User: The target is a YlxR domain-containing protein from Actinomycetes.

Target sequence: MVPVRTCIGSRRRASRSSLLRVVALSDGRVVADPKAVMPGRGAWLTPTVDAYDLAVKRRAFRRALRLDRDPDTSAVLDHIVGLPETTTERPDMTEQAERLMDN

Starting binder: NPKFSYPEAILAAYYRAILERIADYIQRRADYYRLNPGRDAERIINILESILDIIDFIIFDILD

Here is the predicted structure of the unmutated complex.
């Protein structure tokens, strides 16, 4: 039996292996948990910018993670687009340079 | 077009609170198995998280 979860952005069900787990930290950030090993309240998201944007538009991170206010989800977007998961701004040309340096 | 009348919204909030308490308990059980892995831990976590997915569906797609 293959585990199935619901994407908080699109509301579509998909296999767990196709979804990204996201977890709320105590400092108000939401981060990616790609190995699904972090403790705490989690939610599942299709790892695409479209699903991320839907989740933000629908306030799904706050609701699914049981938060009092909309959290900082920028680390989740950075993970989806391949940026290092630090405190970051919107992606720009620096993103490509950083990926090359990881070699 | 409101999904619930005022009395139904009160009842929905009541059931939401109960389901959130159950979800918290199930989440703590899943966290235990994440922190104390064993031969069956992954299977048990998958079951518990499947229950959490159902609870979240009820809370956010039915009651909300």
């Amino acid at each position: 039996m293959v585990p199935v979860r619901t994407c908080i952005g699109s509301r579509r069900r998909a296999s767990r292996s196709s979804l990204l787990r996201v977890v709320a930290l105590s400092d108000g950030r939401v981060v990616a948990d790609p190995k699904a090993v972090m403790p705490g309240r989690g939610a599942w998201l299709t790892p695409t910018v479209d699903a991320y944007d839907l989740a933000v538009k629908r306030r799904a991170f706050r609701r699914a993670l049981r938060l009092d206010r909309d959290p900082d989800t920028s680390a989740v977007l950075d993970h989806i687009v391949g940026l290092p998961e630090t405190t970051t701004e919107r992606p720009d040309m620096t993103e490509q340079a950083e990926r090359l340096m990881d070699n | 077009n409101p999904k619930f009348s005022y009395p139904e919204a009160i009842l929905a909030a009541y059931y939401r609170a109960i389901l959130e308490r159950i979800a918290d308990y199930i989440q703590r059980r899943a966290d235990y198995y994440r922190l104390n892995p064993g031969r069956d831990a992954e299977r048990i976590i998958n079951i518990l998280e499947s229950i959490l997915d159902i609870i979240d569906f009820i809370i956010f797609d039915i009651l909300d």

Advisor: All the structures and effects discussed here are computed predictions, and none has been tested experimentally.

User: Would you expect E49->A with F60->L to help this binder engage the target?

Advisor: No, the pair is predicted to hinder engagement. In the starting design, which remains the baseline, E49 forms a salt bridge with the target's R5, while F60 rests against its R63 and A64. Alanine removes the charge and leucine offers less surface. Either could matter, but the variant has no reliable modelled pose to show which.

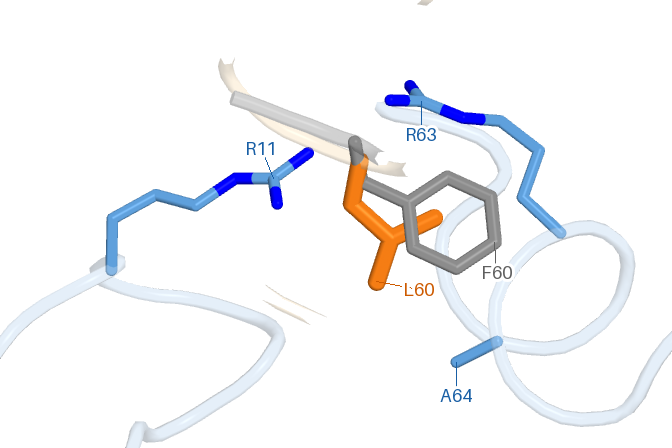
F60->L near target R11, R63 and A64, with the variant overlaid on the earlier pose, the old side chain gray, the new one orange and target residues blue. Here and below, any dashes link polar atoms that lie close in one sampled model; only those that persist from model to model count as bonds in the text.

User: Tell me whether Q27->N, D31->N and E49->A together affect binding.

Advisor: They seem to: predicted binding weakens. Binder Q27 and D31 both hydrogen-bond to the backbone of target G40, and the variant cannot be placed with confidence. Both variants so far give up E49's salt bridge, making it a suspect, though neither isolates it.

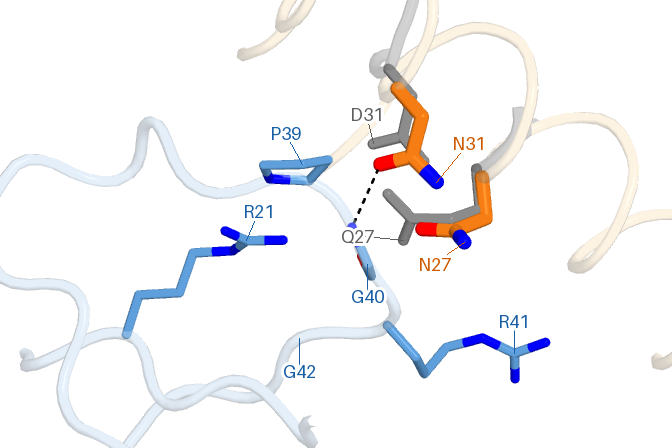
Q27->N and D31->N beside target P39, G40 and R41.

User: Should D31->N with D61->E go into the affinity-maturation round?

Advisor: They are optional; predicted binding is about the same, so the baseline stays. N31 keeps the hydrogen bond to the target's G40 backbone, and E61 keeps the salt bridge to its R11. Some contacts shift elsewhere, but both mutations preserve their position's main polar interaction.

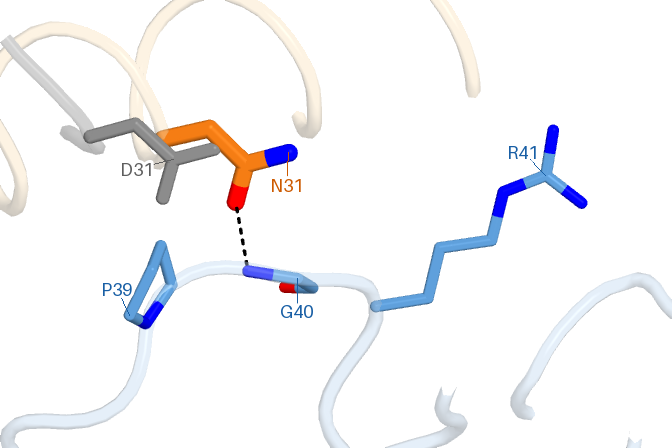
D31->N beside target P39, G40 and R41.

User: Does E20->D make this a better binder?

Advisor: No, it is predicted to be no different. E20 only grazes the target's R66, whereas D20 lies against it and makes a hydrogen bond through the backbone. Meanwhile, binder F60 loses its backbone hydrogen bond to target R63. These changes may offset each other, and E20 stays.

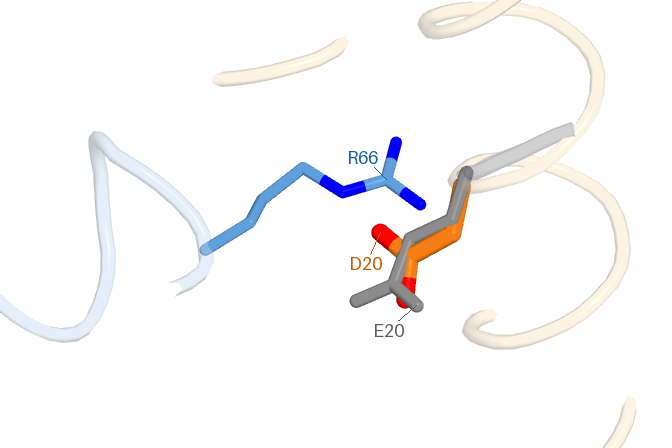
E20->D next to target R66.

User: Would N46->E with D53->L make the binder better?

Advisor: Probably not; the prediction looks worse. Both sit on the binder's second helix. N46 contacts the target's P3, R5 and R16, while D53 hydrogen-bonds to its T6 and pairs with R13. Leucine cannot make those polar side-chain interactions, which is a plausible cost, but with two mutations and no dependable pose the cause is uncertain.

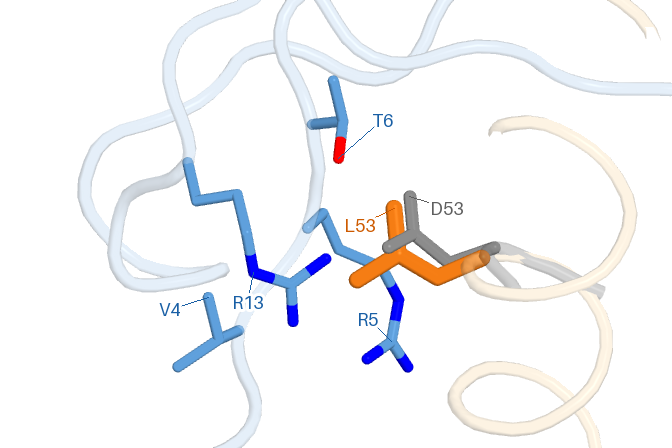
D53->L near target R5, T6 and R13, with the variant overlaid on the earlier pose.

User: True or false: N46->Y makes this a weaker binder of the target.

Advisor: True, it is predicted to become weaker. This mutation alone is enough to leave the pose uncertain. Asparagine sits against the target's P3 and hydrogen-bonds with R5 and R16, so I infer that a bulky aromatic ring suits this polar spot poorly.

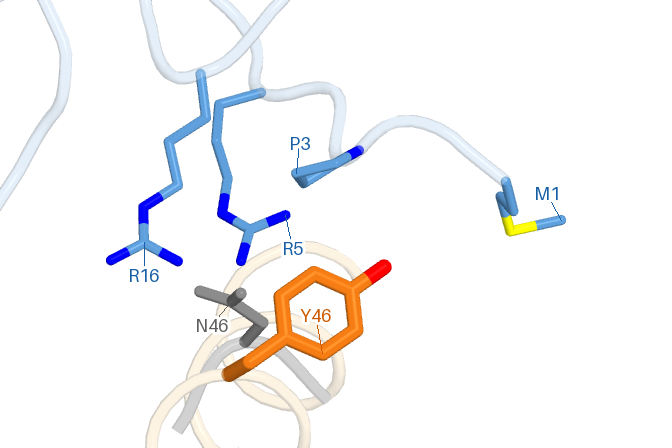
N46->Y among target M1, P3, R5 and R16.

User: Would you expect D31->P to help the binder engage the target?

Advisor: No, the prediction is that it hinders engagement, and no convincing pose emerges. Proline cannot supply the side-chain hydrogen bond that aspartate or asparagine can offer the target's G40 backbone. It also tends to disrupt helices, and position 31 lies within the binder's first.

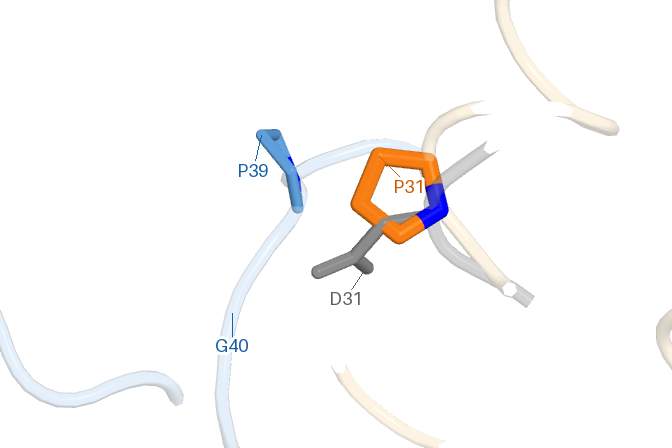
D31->P beside target P39 and G40, with the variant overlaid on the earlier pose.

User: Tell me whether A23->L, E49->N and I59->P together affect binding.

Advisor: They appear to: modelled binding weakens, and the placement becomes unreliable. A23 and I59 only brush the target's R66, so they have little direct contact to lose. However, proline may distort the second helix, and N49 lacks the charge to pair with target R5. Added bulk at 23 could also contribute.

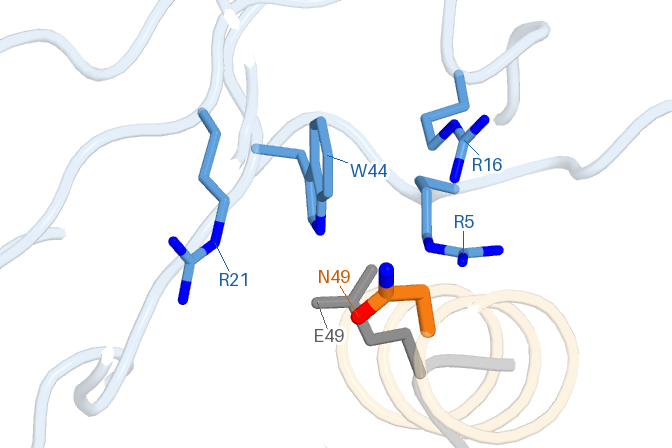
E49->N near target R5, R16, R21 and W44, with the variant overlaid on the earlier pose.

User: Should D24->K with Q27->N go into the affinity-maturation round?

Advisor: Yes; the pair boosts predicted binding greatly and becomes the baseline. Locally, it looks like a loss. D24's salt bridge to target R41 disappears, K24 finds no lasting partner, and N27 still leans on R41 but lacks glutamine's hydrogen bond to G40.

The gains are elsewhere. Binder E20 now pairs with target R66, D56 pairs with R41, and F60 extends its contact to R66, although D64 loses its salt bridge to R63. The mutations may let the helices settle more favorably against these arginines, but neither can be credited alone.

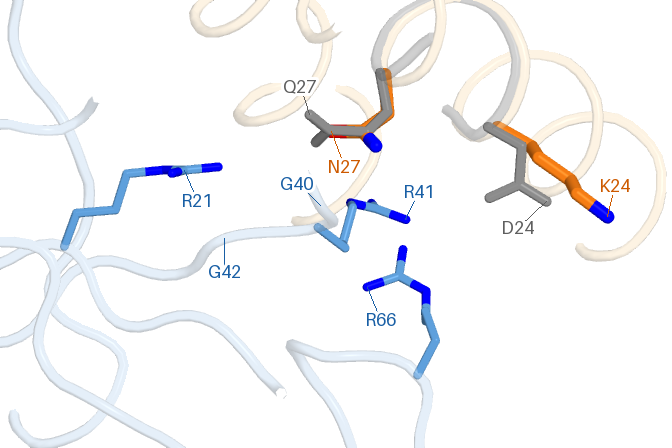
D24->K and Q27->N near target G40, R41 and R66.

User: Does D31->N alone make this new baseline a better binder?

Advisor: Yes, it is predicted to, and it is carried forward. N31 keeps the hydrogen bond to the target's G40 backbone and nestles against both P39 and G40, although binder D56 lets go of target R41. A neutral amide may suit close contact with this loop better than a charge does. The same mutation brings no gain alongside D61->E in the starting design, so context seems to matter.

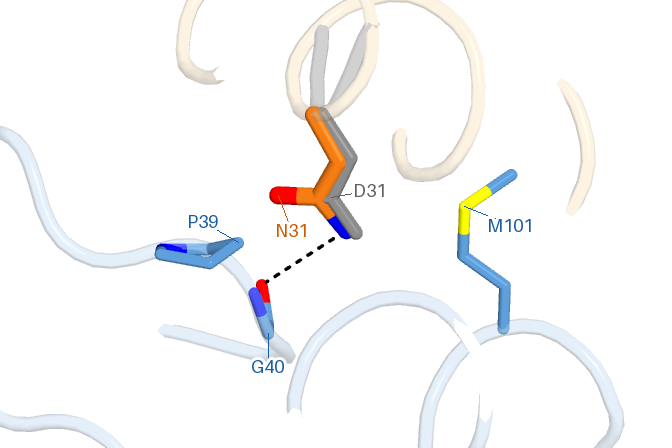
D31->N near target P39, G40 and M101, with the old binder overlaid on the new pose.

User: Would R34->H with F60->W make the binder better?

Advisor: Probably not; the prediction looks far worse, with no trustworthy pose. Binder R34 lies near the target's R21, so removing its positive charge might seem attractive. F60, though, fits against target R63, A64 and R66, where tryptophan may be too large. The two effects cannot be separated here.

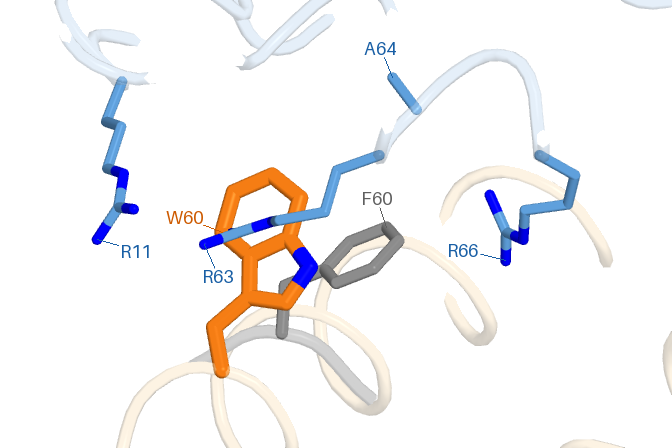
F60->W near target R63, A64 and R66, with the variant overlaid on the earlier pose.

User: True or false: F4->L makes this a weaker binder of the target.

Advisor: False; predicted binding barely shifts. Position 4 lies in a loop near the binder's N-terminus, and neither side chain makes sustained contact with the target. The baseline keeps F4.

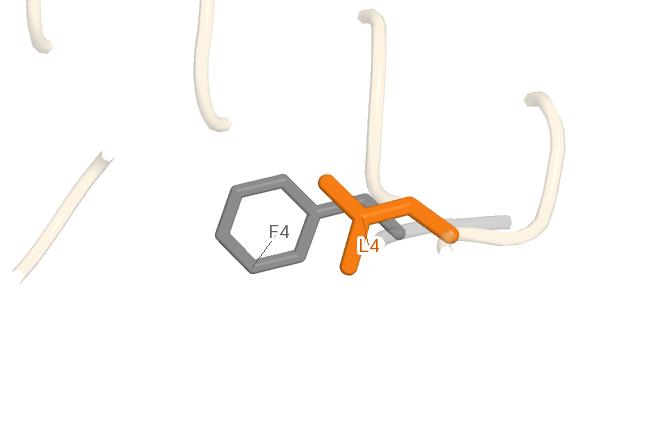
F4->L, with no target residue close enough to be drawn.

User: Would you expect N27->Q, N31->K and D53->T to help the binder engage the target?

Advisor: No, they are expected to hinder engagement severely, and the pose becomes uncertain. Q27 restores the longer side chain beside target R41, K31 puts a long, charged residue against P39 and G40, and T53 cannot form a salt bridge with R13. Adding positive charge while removing negative charge plausibly suits this arginine-rich surface badly.

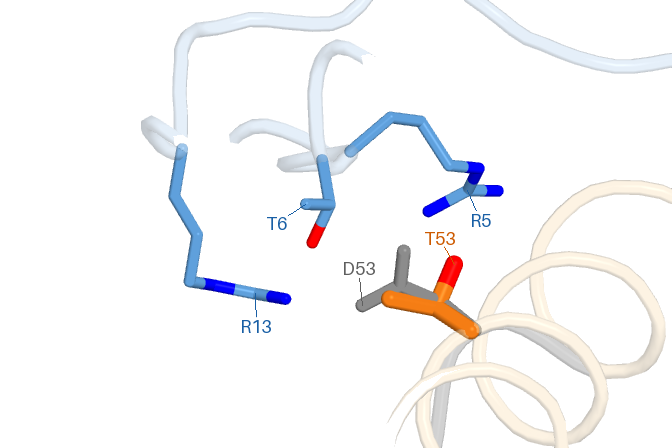
D53->T near target R5, T6 and R13, with the variant overlaid on the earlier pose.

User: Tell me whether A23->S, I51->A and I54->L together affect binding.

Advisor: They seem to: predicted binding improves, and all three enter the baseline. A23 scarcely reaches the target's R41, while serine's hydroxyl can hydrogen-bond to it with little added bulk. Positions 51 and 54 have no persistent target contact before or after. The new bond is the most visible explanation, but changes in the binder's own packing may also help.

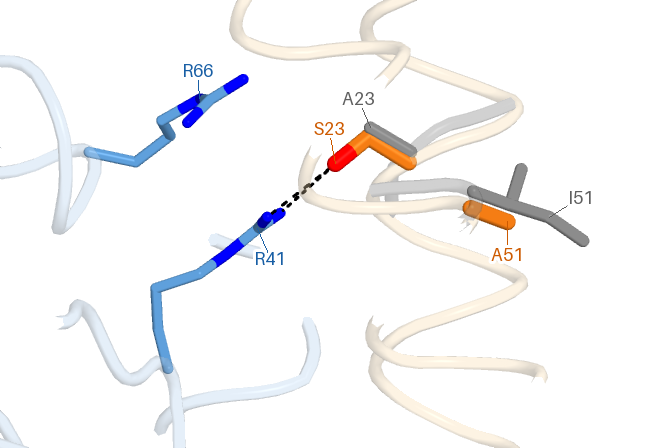
A23->S and I51->A, shown with target R41 and R66.

User: Should L35->R go into the affinity-maturation round?

Advisor: It is optional; binding seems unaffected in the model, so L35 stays. Leucine touches the target's P39 and M93. Arginine keeps P39, gives up M93 and forms salt bridges with E98 and D102. Exposed salt bridges often yield little once the cost of shedding water is paid, so they may merely replace the lost hydrophobic contact.

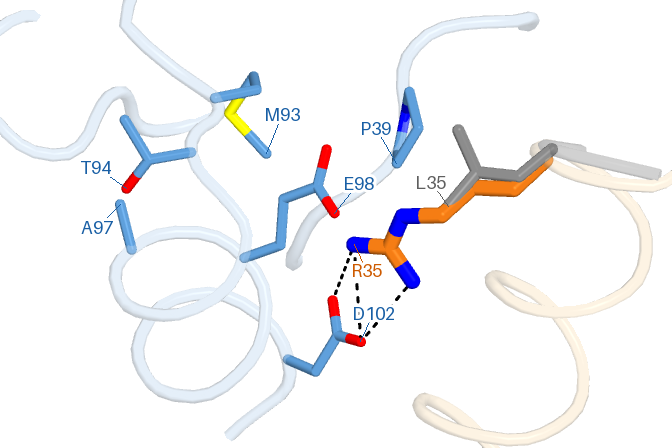
L35->R near target P39, M93, E98 and D102.

User: Does D61->E on its own make this a better binder?

Advisor: No, the prediction is about the same, and D61 stays. Either acid forms the salt bridge with target R11, suggesting that this position tolerates some extra length. Binder D53 loses its close contact with target R5, without an evident cost.

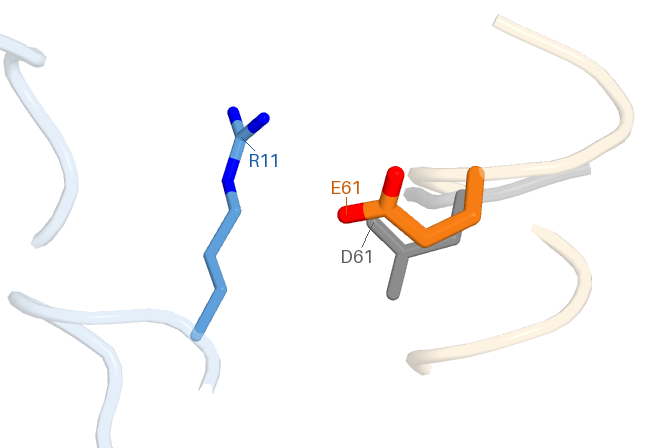
D61->E next to target R11.

User: Would E49->A with F60->L make the current baseline better?

Advisor: Probably not; modelled binding looks worse, as it does with this pair in the starting design. This time the contacts can be read. E49 pairs with both R5 and R21 on the target, whereas alanine hardly reaches R5. L60 still meets target R63 and A64, and gains a backbone hydrogen bond to R63, but loses R66. Both losses may contribute.

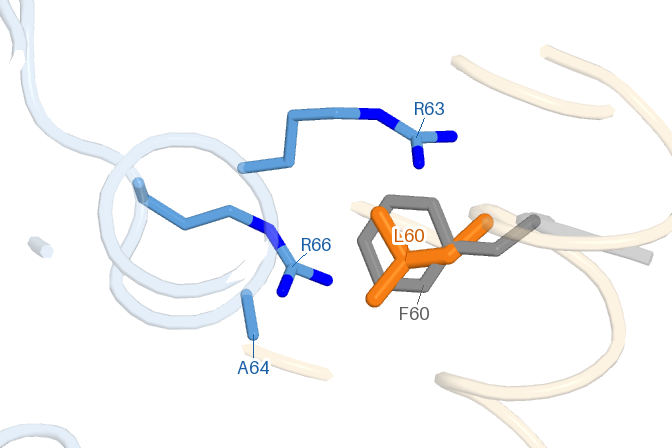
F60->L beside target R63, A64 and R66.

User: True or false: K24->D, N27->Q and F60->L together make this a weaker binder.

Advisor: True, it is predicted to become much weaker. In the current baseline, K24 contacts the target's C-terminal D102 and N103, hydrogen-bonding to the D102 backbone. D24 turns to target R41 and R66 instead, and Q27 regains its bond to G40. L60 again misses R66, and binder E20 loses its salt bridge to that arginine.

Reversing the mutations at 24 and 27 thus restores attractive-looking bonds in a poorer design. That fits the idea that the arrangement around R66 matters more, though F60->L may share the responsibility.

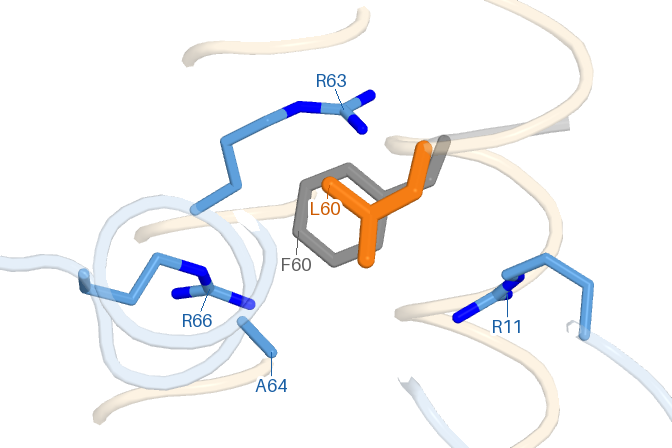
F60->L shown with target R11, R63, A64 and R66.

User: Would you expect R28->K, N31->I and D56->G to help the binder engage the target?

Advisor: No, they are predicted to hinder engagement badly, leaving no credible pose. R28 lies against the target's M101, N31 hydrogen-bonds to its G40 backbone, and D56 now pairs with R66. Lysine is a mild substitution, but isoleucine has no polar side chain, and glycine removes a charge while probably loosening the helix. The baseline stands.

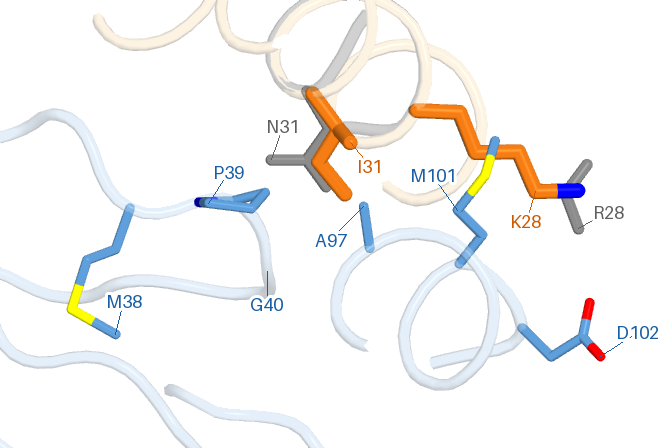
R28->K and N31->I near target P39, G40 and M101, with the variant overlaid on the earlier pose.

User: Which design is best overall?

Advisor: It is the baseline carrying A23->S, D24->K, Q27->N, D31->N, I51->A and I54->L. Its predicted binding is far better than the starting design's, and its interface is modelled with confidence.

Final binder: NPKFSYPEAILAAYYRAILERISKYINRRANYYRLNPGRDAERIINILESALDLIDFIIFDILD

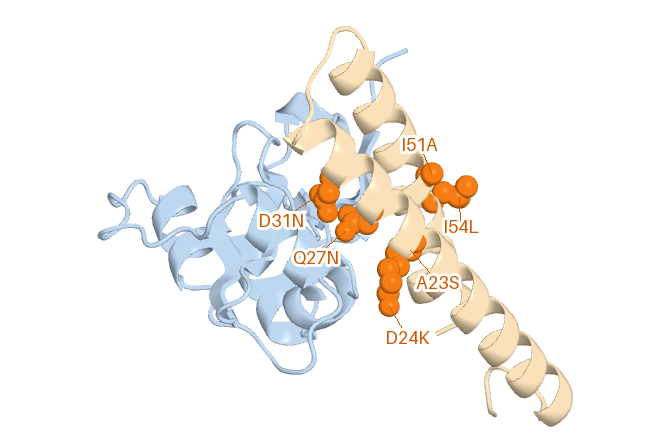
The whole final complex, with the target pale blue, the binder pale orange and side chains that differ from the start as orange spheres.

User: What does this target want from a binder?

Advisor: The predictions favor acids facing its arginines. On the binder's second helix, E49 meets target R5 and R21, D53 meets R13 and T6, D56 meets R66, and either acid at 61 meets R11. N46 and S50 add hydrogen bonds to R5, while F60 covers R63, A64 and R66.

On the first helix, they favor compact polar residues along the target's P39 to R41 loop: S23 and N27 by R41, and N31 at the G40 backbone. Binder E20 pairs with R66, while K24, R28 and L35 reach the target's C-terminal region. Position 35 also accepts arginine.

They disfavor tyrosine at 46 and proline at 31. With less certainty, since these mutations come in combinations, they also disfavor removing the acids at 49, 53 or 56, replacing F60 with leucine or tryptophan, putting lysine or isoleucine at 31, and restoring D24 with Q27. An extra salt bridge does not reliably improve predicted binding, so each is best judged by what it displaces.